Interviewer: The binder covers a groove on a Stenotrophomonas fimbrial protein, lined with hydrophobic side chains and bordered by a strand from each end of the target's chain.

The target is: MPTPGSTAKEKPVAVRLSCGTDAPRAQITLTDAGDPTNSGSQLTPTADSDAKGVRVQLLQAGSEVNFGRIWDFEPGVGGTHDIAFTARYIRTSEALVPGLIKGEAVLNVDYW

The starting 79-residue minibinder is: SDDENNLMIIEVDLPEPGPGEEIEATITVDPNNPKVKVKIKLKKPGKIVLTVTPPKLTKKQRLKIKVKIRFRSKQYLNL

The predicted pose of the binder on its target:
């Protein structure tokens, strides 16, 4: 991956929410644990990461995610909701430094 | 049963890691309501099933669940 923007090793991450007919309200948010202010799609390397030039990126339905965006599910709506993510490595514009690549994403579910 | 109609099930399927990779999940539940039951089941490697058994909650009684997914790999120069 020598060119910024190049990607590799896509892997699926499936999240499925199944609710009964009396299901309560839920709000789901995907966030970057390394930087809570990040609203993009590339995970901030954790403090113990030492690689540069490559990050983990998340997609939903082929489009880059927006960390912090809320999926909202209203009370009384039952059924199965699939939220399919793709994780991949992406080459950034930083110079490559070999080492540990580590990114952490948090799926936040607020349930009421 | 009535419990099935009041359930929320969250399933997280993690991919198989490639060579030199690790994919881990850590689950944190922060309930403020003793009437809410959360069961966590690992059905097989990489598949996490959370079953949340509430009645309806208010915003003051809400349950917060965090699923932290960690992607880890050693970088090679020719990634």

How do they fit together?

Designer: Binder strand 1 pairs with the target's backbone from Ala14 to Asp22, and strand 5 from Ile101 to Tyr111. All structures and binding effects here come from evaluating computed models, not from measurement.

Interviewer: The first round combines L7K, E21Q and R62Y. Binder Leu7, in strand 1, bonds to the backbone of target Gly20. Glu21, in strand 2, makes a salt bridge with target Lys11 and a hydrogen bond with Tyr89. Loop residue Arg62 pairs with target Asp110 and rests on Trp112. How is the favourability of binding affected?

Designer: It is predicted to fall sharply, and no reliable pose emerges. Removing both salt bridges may be responsible, but the mutations cannot be separated. The starting design remains our template, the best design so far.

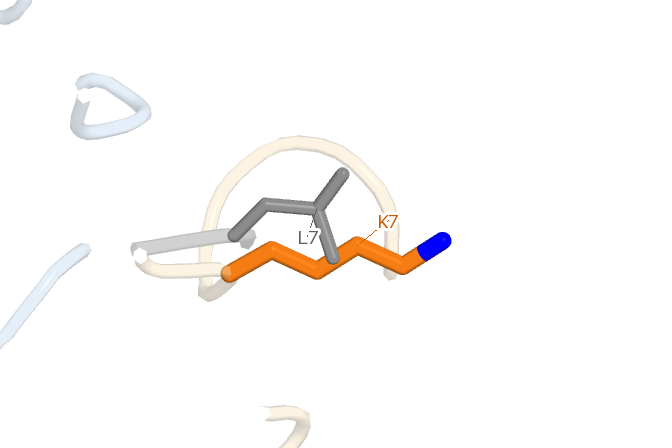
The binder's L7K site, with the old side chain gray and the new one orange; target residues, blue in close-ups, are too distant to appear. In every panel, a dashed line is a polar contact in that particular model; only those that persist from model to model count as bonds in the text.

Interviewer: Binder Asp13, in strand 1, pairs with target Ala14. In strand 5, Lys68 touches target Val106 and forms a salt bridge with Glu104, while Arg72 lies against target Leu100. Should I expect D13F, K68N and R72W to boost binding?

Designer: No, expect no real change. Phe13 adds packing on Ala14, Asn68 trades the salt bridge for a hydrogen bond, and Trp72 lies against target Lys102. Gains and losses may cancel, and the template stays.

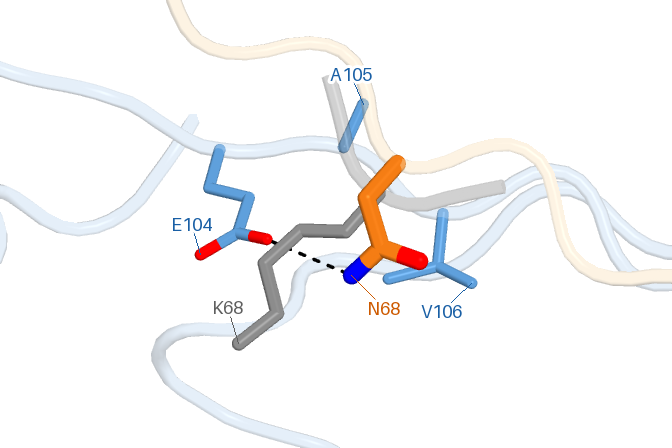
K68N with target Glu104, Ala105 and Val106.

Interviewer: Binder Ser73, in strand 5, touches target Tyr89 and pairs with Ile101. Does S73Q weaken the interaction?

Designer: No, the predicted interaction is essentially unaffected. Gln73 loses the Tyr89 contact but keeps the backbone bond, which may matter more. Serine is retained.

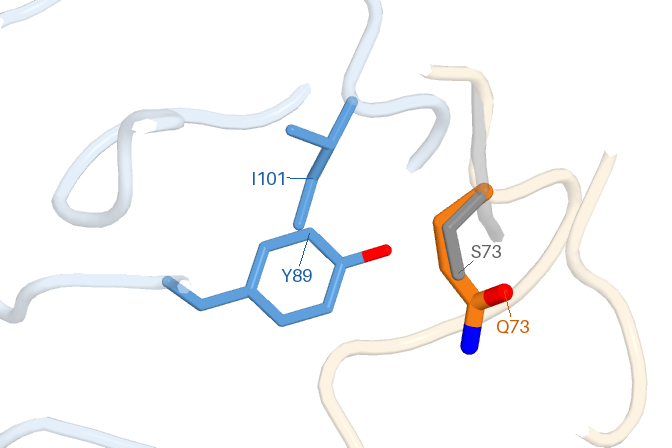
S73Q with target Tyr89 and Ile101.

Interviewer: Binder Leu57 sits in a loop against target Tyr111 and Trp112. Is L57E better, worse or the same for binding?

Designer: About the same in the prediction, so it is not adopted. Glu57 makes no lasting target contact, suggesting that the leucine's packing on those rings is dispensable.

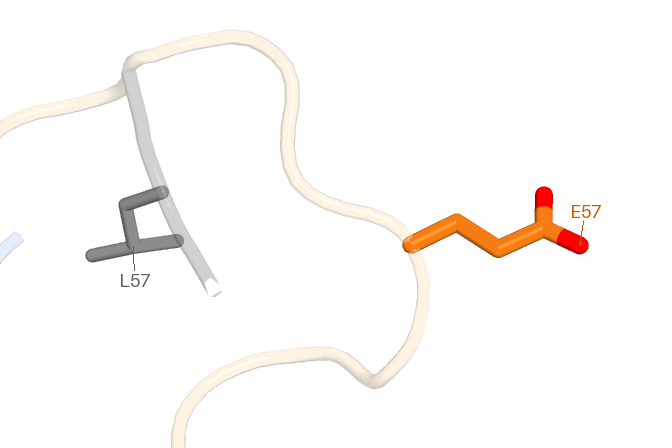
L57E, with the old binder laid onto the new pose and no target residue near enough to draw.

Interviewer: Binder Pro15, in the loop after strand 1, nestles against target Lys11, Pro12 and Val13. True or false: P15Q would outperform the template.

Designer: False, it is predicted to underperform. Gln15 touches only Pro12, and binder Glu21 loses its hydrogen bond to target Tyr89. Proline's rigid ring probably helps shape this loop to the target.

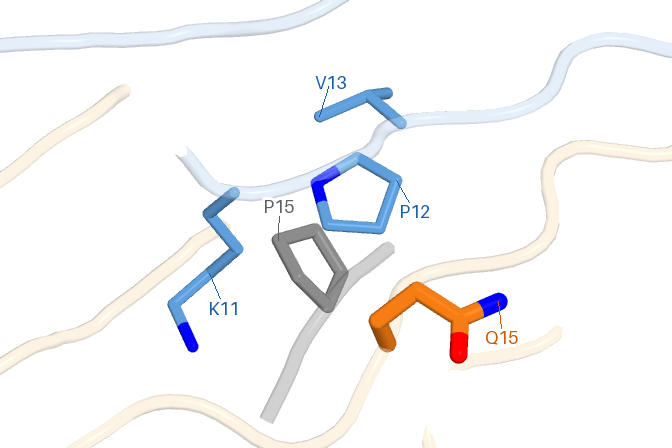
P15Q with target Lys11, Pro12 and Val13.

Interviewer: Binder Leu63, in strand 5, meets target Tyr111 through both backbone bonding and packing. What does L63D do to the favourability of binding?

Designer: It goes down steeply in the model, which cannot place the binder with confidence. Aspartate is a poor strand former and would put a charge against an aromatic ring, so either effect could unsettle the pairing.

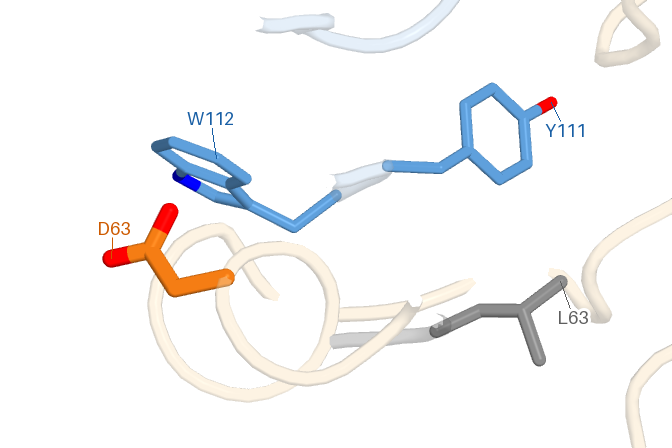
L63D laid onto the earlier design's pose, with target Tyr111 and Trp112.

Interviewer: Binder Leu14, a loop residue, only grazes target Pro12 and Val13. Should I expect a boost from L14Y?

Designer: No, expect a large decline. There is no trustworthy pose, and the old contacts hardly explain the loss. Perhaps tyrosine is too bulky here, or disturbs the binder's own fold.

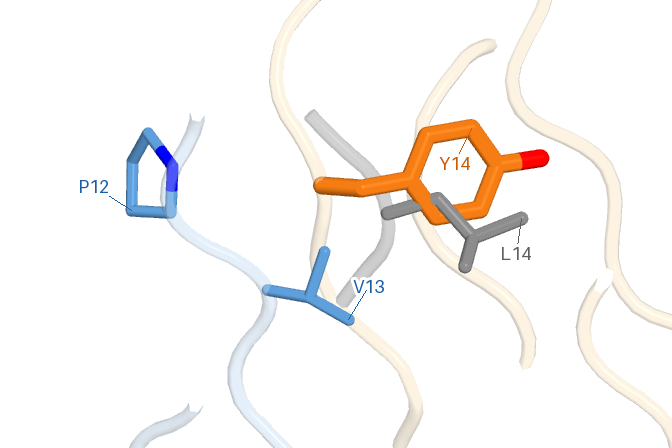
L14Y with target Pro12 and Val13.

Interviewer: Binder Val12, in strand 1, just brushes target Ala14. Does V12A weaken the interaction?

Designer: Yes, it weakens the modelled interaction. Ala12 still brushes Ala14, but other contacts go, including binder Asn5's backbone bond to target Asp22. Branched valine favours strands more than alanine does, so it may steady this whole edge.

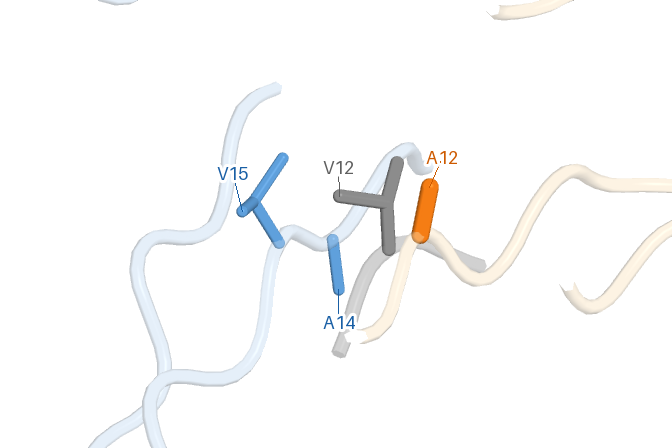
V12A with target Ala14 and Val15.

Interviewer: Binder Leu77, in the tail, rests on target Pro98. Is L77Y better, worse or the same?

Designer: The same, as far as predicted binding goes. Tyr77 also rests on Pro98, which seems to accept either side chain. The template is still the starting design.

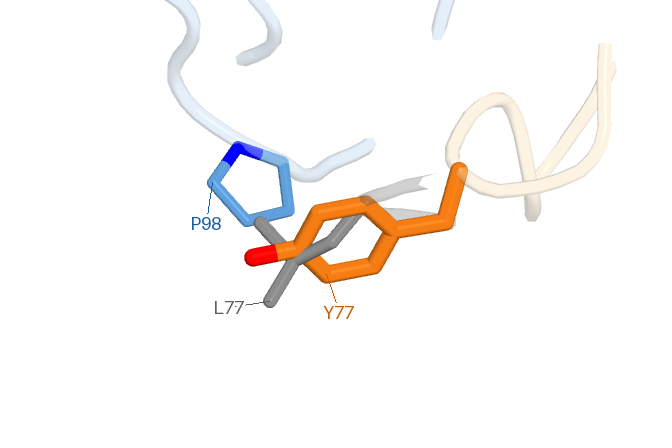
L77Y with target Pro98.

Interviewer: Back to binder Arg62, with its salt bridge to target Asp110 and packing on Trp112. True or false: R62V would outperform the template.

Designer: False, it is expected to bind less well. Val62 merely skims target Tyr111, and binder Phe71 loses touch with target Leu43 and Leu58. Valine probably lacks both the reach and the charge this site uses.

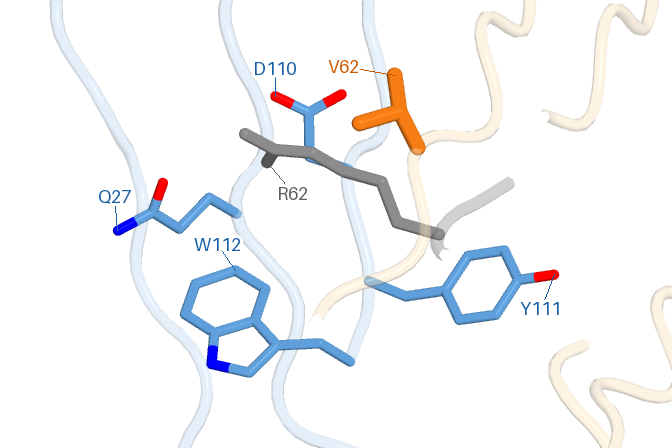
R62V with target Gln27, Asp110, Tyr111 and Trp112.

Interviewer: Next come S1G, E11Q and N78S. Binder Ser1 and Asn78, at opposite ends of the chain, have no stable target contact. Glu11, in strand 1, bonds to the backbone of target Arg16 and packs against it. How does the favourability of binding respond?

Designer: It goes up in the prediction, and all three mutations enter the template. Gln11 keeps the backbone bond without the packing, while Gly1 and Ser78 stay unengaged. These contacts do not explain the gain, and no single mutation can take the credit.

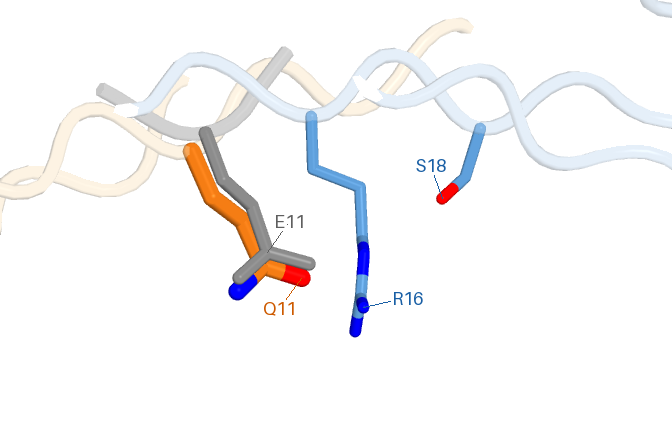
E11Q with target Arg16 and Ser18.

Interviewer: Binder Pro54, in strand 4, leans on target Tyr111. Should I expect P54M to boost binding?

Designer: Yes, a boost is predicted, and Met54 is carried forward. It only grazes target Cys19, though binder Val12 now packs against target Val15. The benefit may be indirect, since replacing proline restores a backbone amide hydrogen and could make the strand more regular.

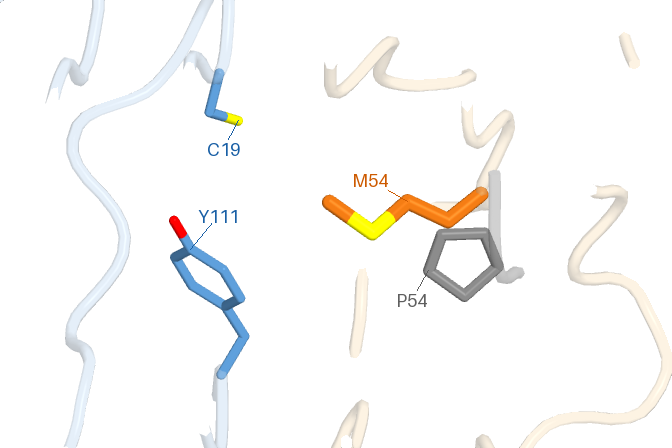
P54M with target Cys19 and Tyr111.

Interviewer: Binder Phe71, in strand 5, pairs with target Gly103 and occupies a pocket of Val13, Leu43, Val56, Leu58 and Ala87. Binder Glu21 holds target Lys11 and Tyr89, and Leu77 touches target Pro98. Do E21Q, F71L and L77W together weaken the interaction?

Designer: Yes, the predicted interaction is far weaker. The pose shifts, Gln21 loses its hold, Leu71 keeps only Val56 and the backbone bond, and Trp77 skims target Ala8 and Pro98. An underfilled pocket and a missing salt bridge are both plausible causes.

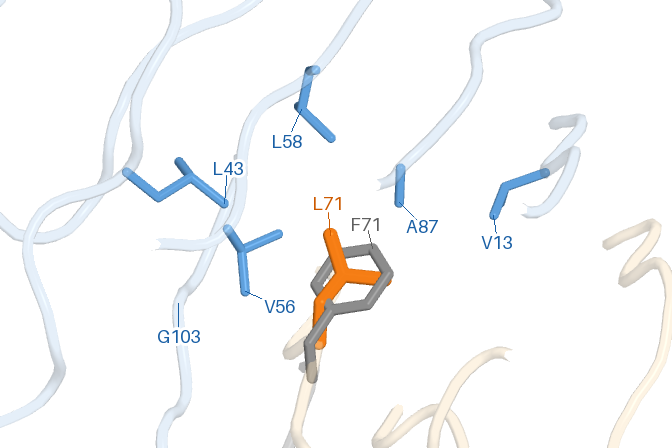
F71L with target Val13, Leu43, Val56, Leu58, Ala87 and Gly103.

Interviewer: F71M alone replaces that pocket-bound ring with a flexible chain. Is it better, worse or the same?

Designer: Far worse for computed binding. Met71 keeps the backbone bond to target Gly103 but none of the pocket packing. Being hydrophobic is apparently not enough; the pocket seems to need a broad, rigid side chain.

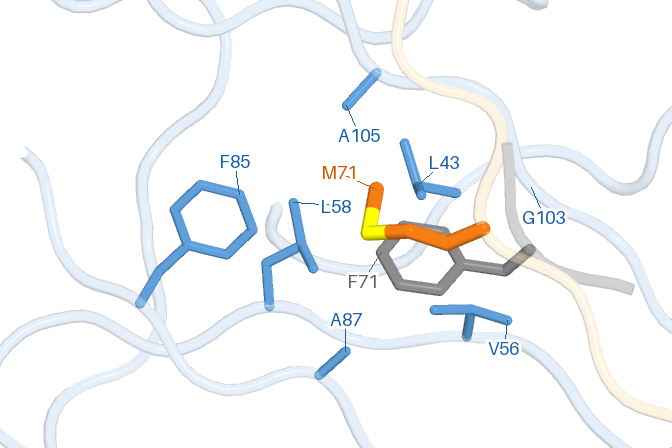
F71M with target Leu43, Val56, Leu58, Phe85, Ala87, Gly103 and Ala105.

Interviewer: Now take D13L, T26D and F71W. Binder Asp13 pairs with target Ala14, Thr26 in strand 2 has no regular target partner, and Phe71 sits in the pocket. True or false: this variant would outperform the template.

Designer: True, it is predicted to bind better, and it becomes the template. Trp71 keeps phenylalanine's contacts and also reaches target Ala105. Leu13 retains the backbone bond, and Asp26 remains unengaged. A fuller pocket is a plausible reason, though this round does not isolate it.

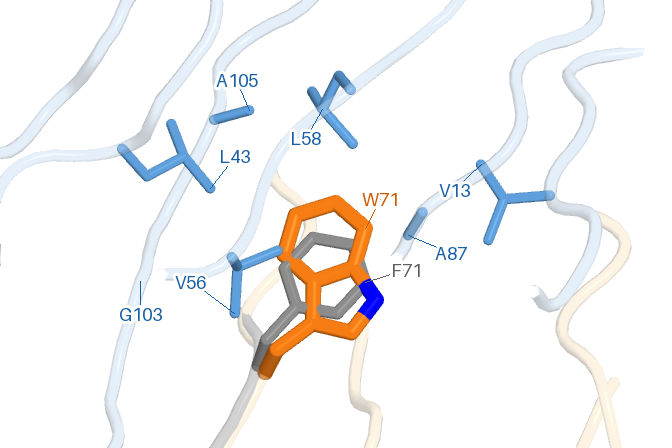
F71W with target Val13, Leu43, Val56, Leu58, Ala87, Gly103 and Ala105.

Interviewer: In the binder's loops, Pro15 touches target Lys11 and Pro12, Glu16 has a backbone hydrogen bond to Lys11, and Leu57 lies on target Tyr111 and Trp112. How do P15V, E16L and L57M affect the favourability of binding?

Designer: It drops greatly in the prediction, leaving no dependable pose to inspect. Since position 57 tolerates glutamate while P15Q alone does harm, I suspect the changes at 15 and 16, but that is an inference.

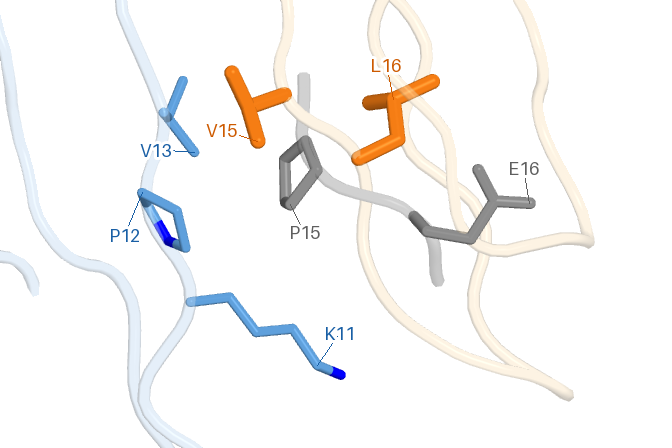
P15V and E16L with target Lys11, Pro12 and Val13.

Interviewer: Binder Ile10, in strand 1, touches target Leu17. In strand 5, Ile65 pairs with and packs against target Val109, and Lys68 touches target Val106. Should I expect I10L, I65L and K68Q to boost binding?

Designer: No, expect a decline. Leu10 adds target Val15, Leu65 keeps its contacts, and Gln68 adds a hydrogen bond to target Glu104, while binder Gln11 loses its packing on target Arg16. That offers little explanation. Possibly isoleucine supports these strands better than leucine does.

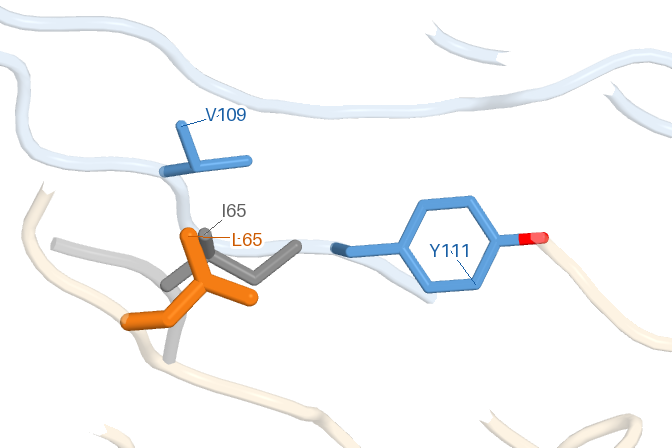
I65L with target Val109 and Tyr111.

Interviewer: Which design comes out best overall?

Designer: The one carrying S1G, E11Q, D13L, T26D, P54M, F71W and N78S. It is predicted to bind far better than the starting design, with a confidently modelled interface.

Its sequence is: GDDENNLMIIQVLLPEPGPGEEIEADITVDPNNPKVKVKIKLKKPGKIVLTVTMPKLTKKQRLKIKVKIRWRSKQYLSL

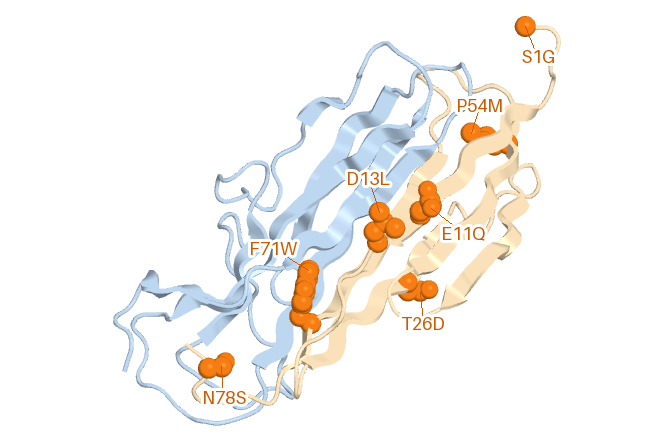
The whole final complex, with the target pale blue, the binder pale orange and side chains that differ from the start as orange spheres.

Interviewer: So what does this target want from a binder?

Designer: The predictions favour backbone pairing along both edges of the groove, with a large aromatic side chain at binder position 71 filling the hydrophobic pocket. The best design has tryptophan there, and phenylalanine also fits. Along the paired strands, they favour valine at 12, leucine at 63 against target Tyr111, and possibly isoleucine at 10 and 65. In strand 4, methionine is preferred to proline at 54.

Around that core, they favour keeping binder Leu14 and Pro15 beside target Pro12, and a long, positive Arg62 near target Asp110 and Trp112. An acid at 21, facing target Lys11 and Tyr89, also looks useful, although it never changes alone. Binder positions 57, 73 and 77 each tolerate a substitution.

They argue against a smaller, nonaromatic residue at 71, aspartate at 63, a bulky ring at 14, shortening 12 or 62, and giving up the proline at 15. Even residues that scarcely meet the target can matter to predicted binding, probably because they hold the binder in shape.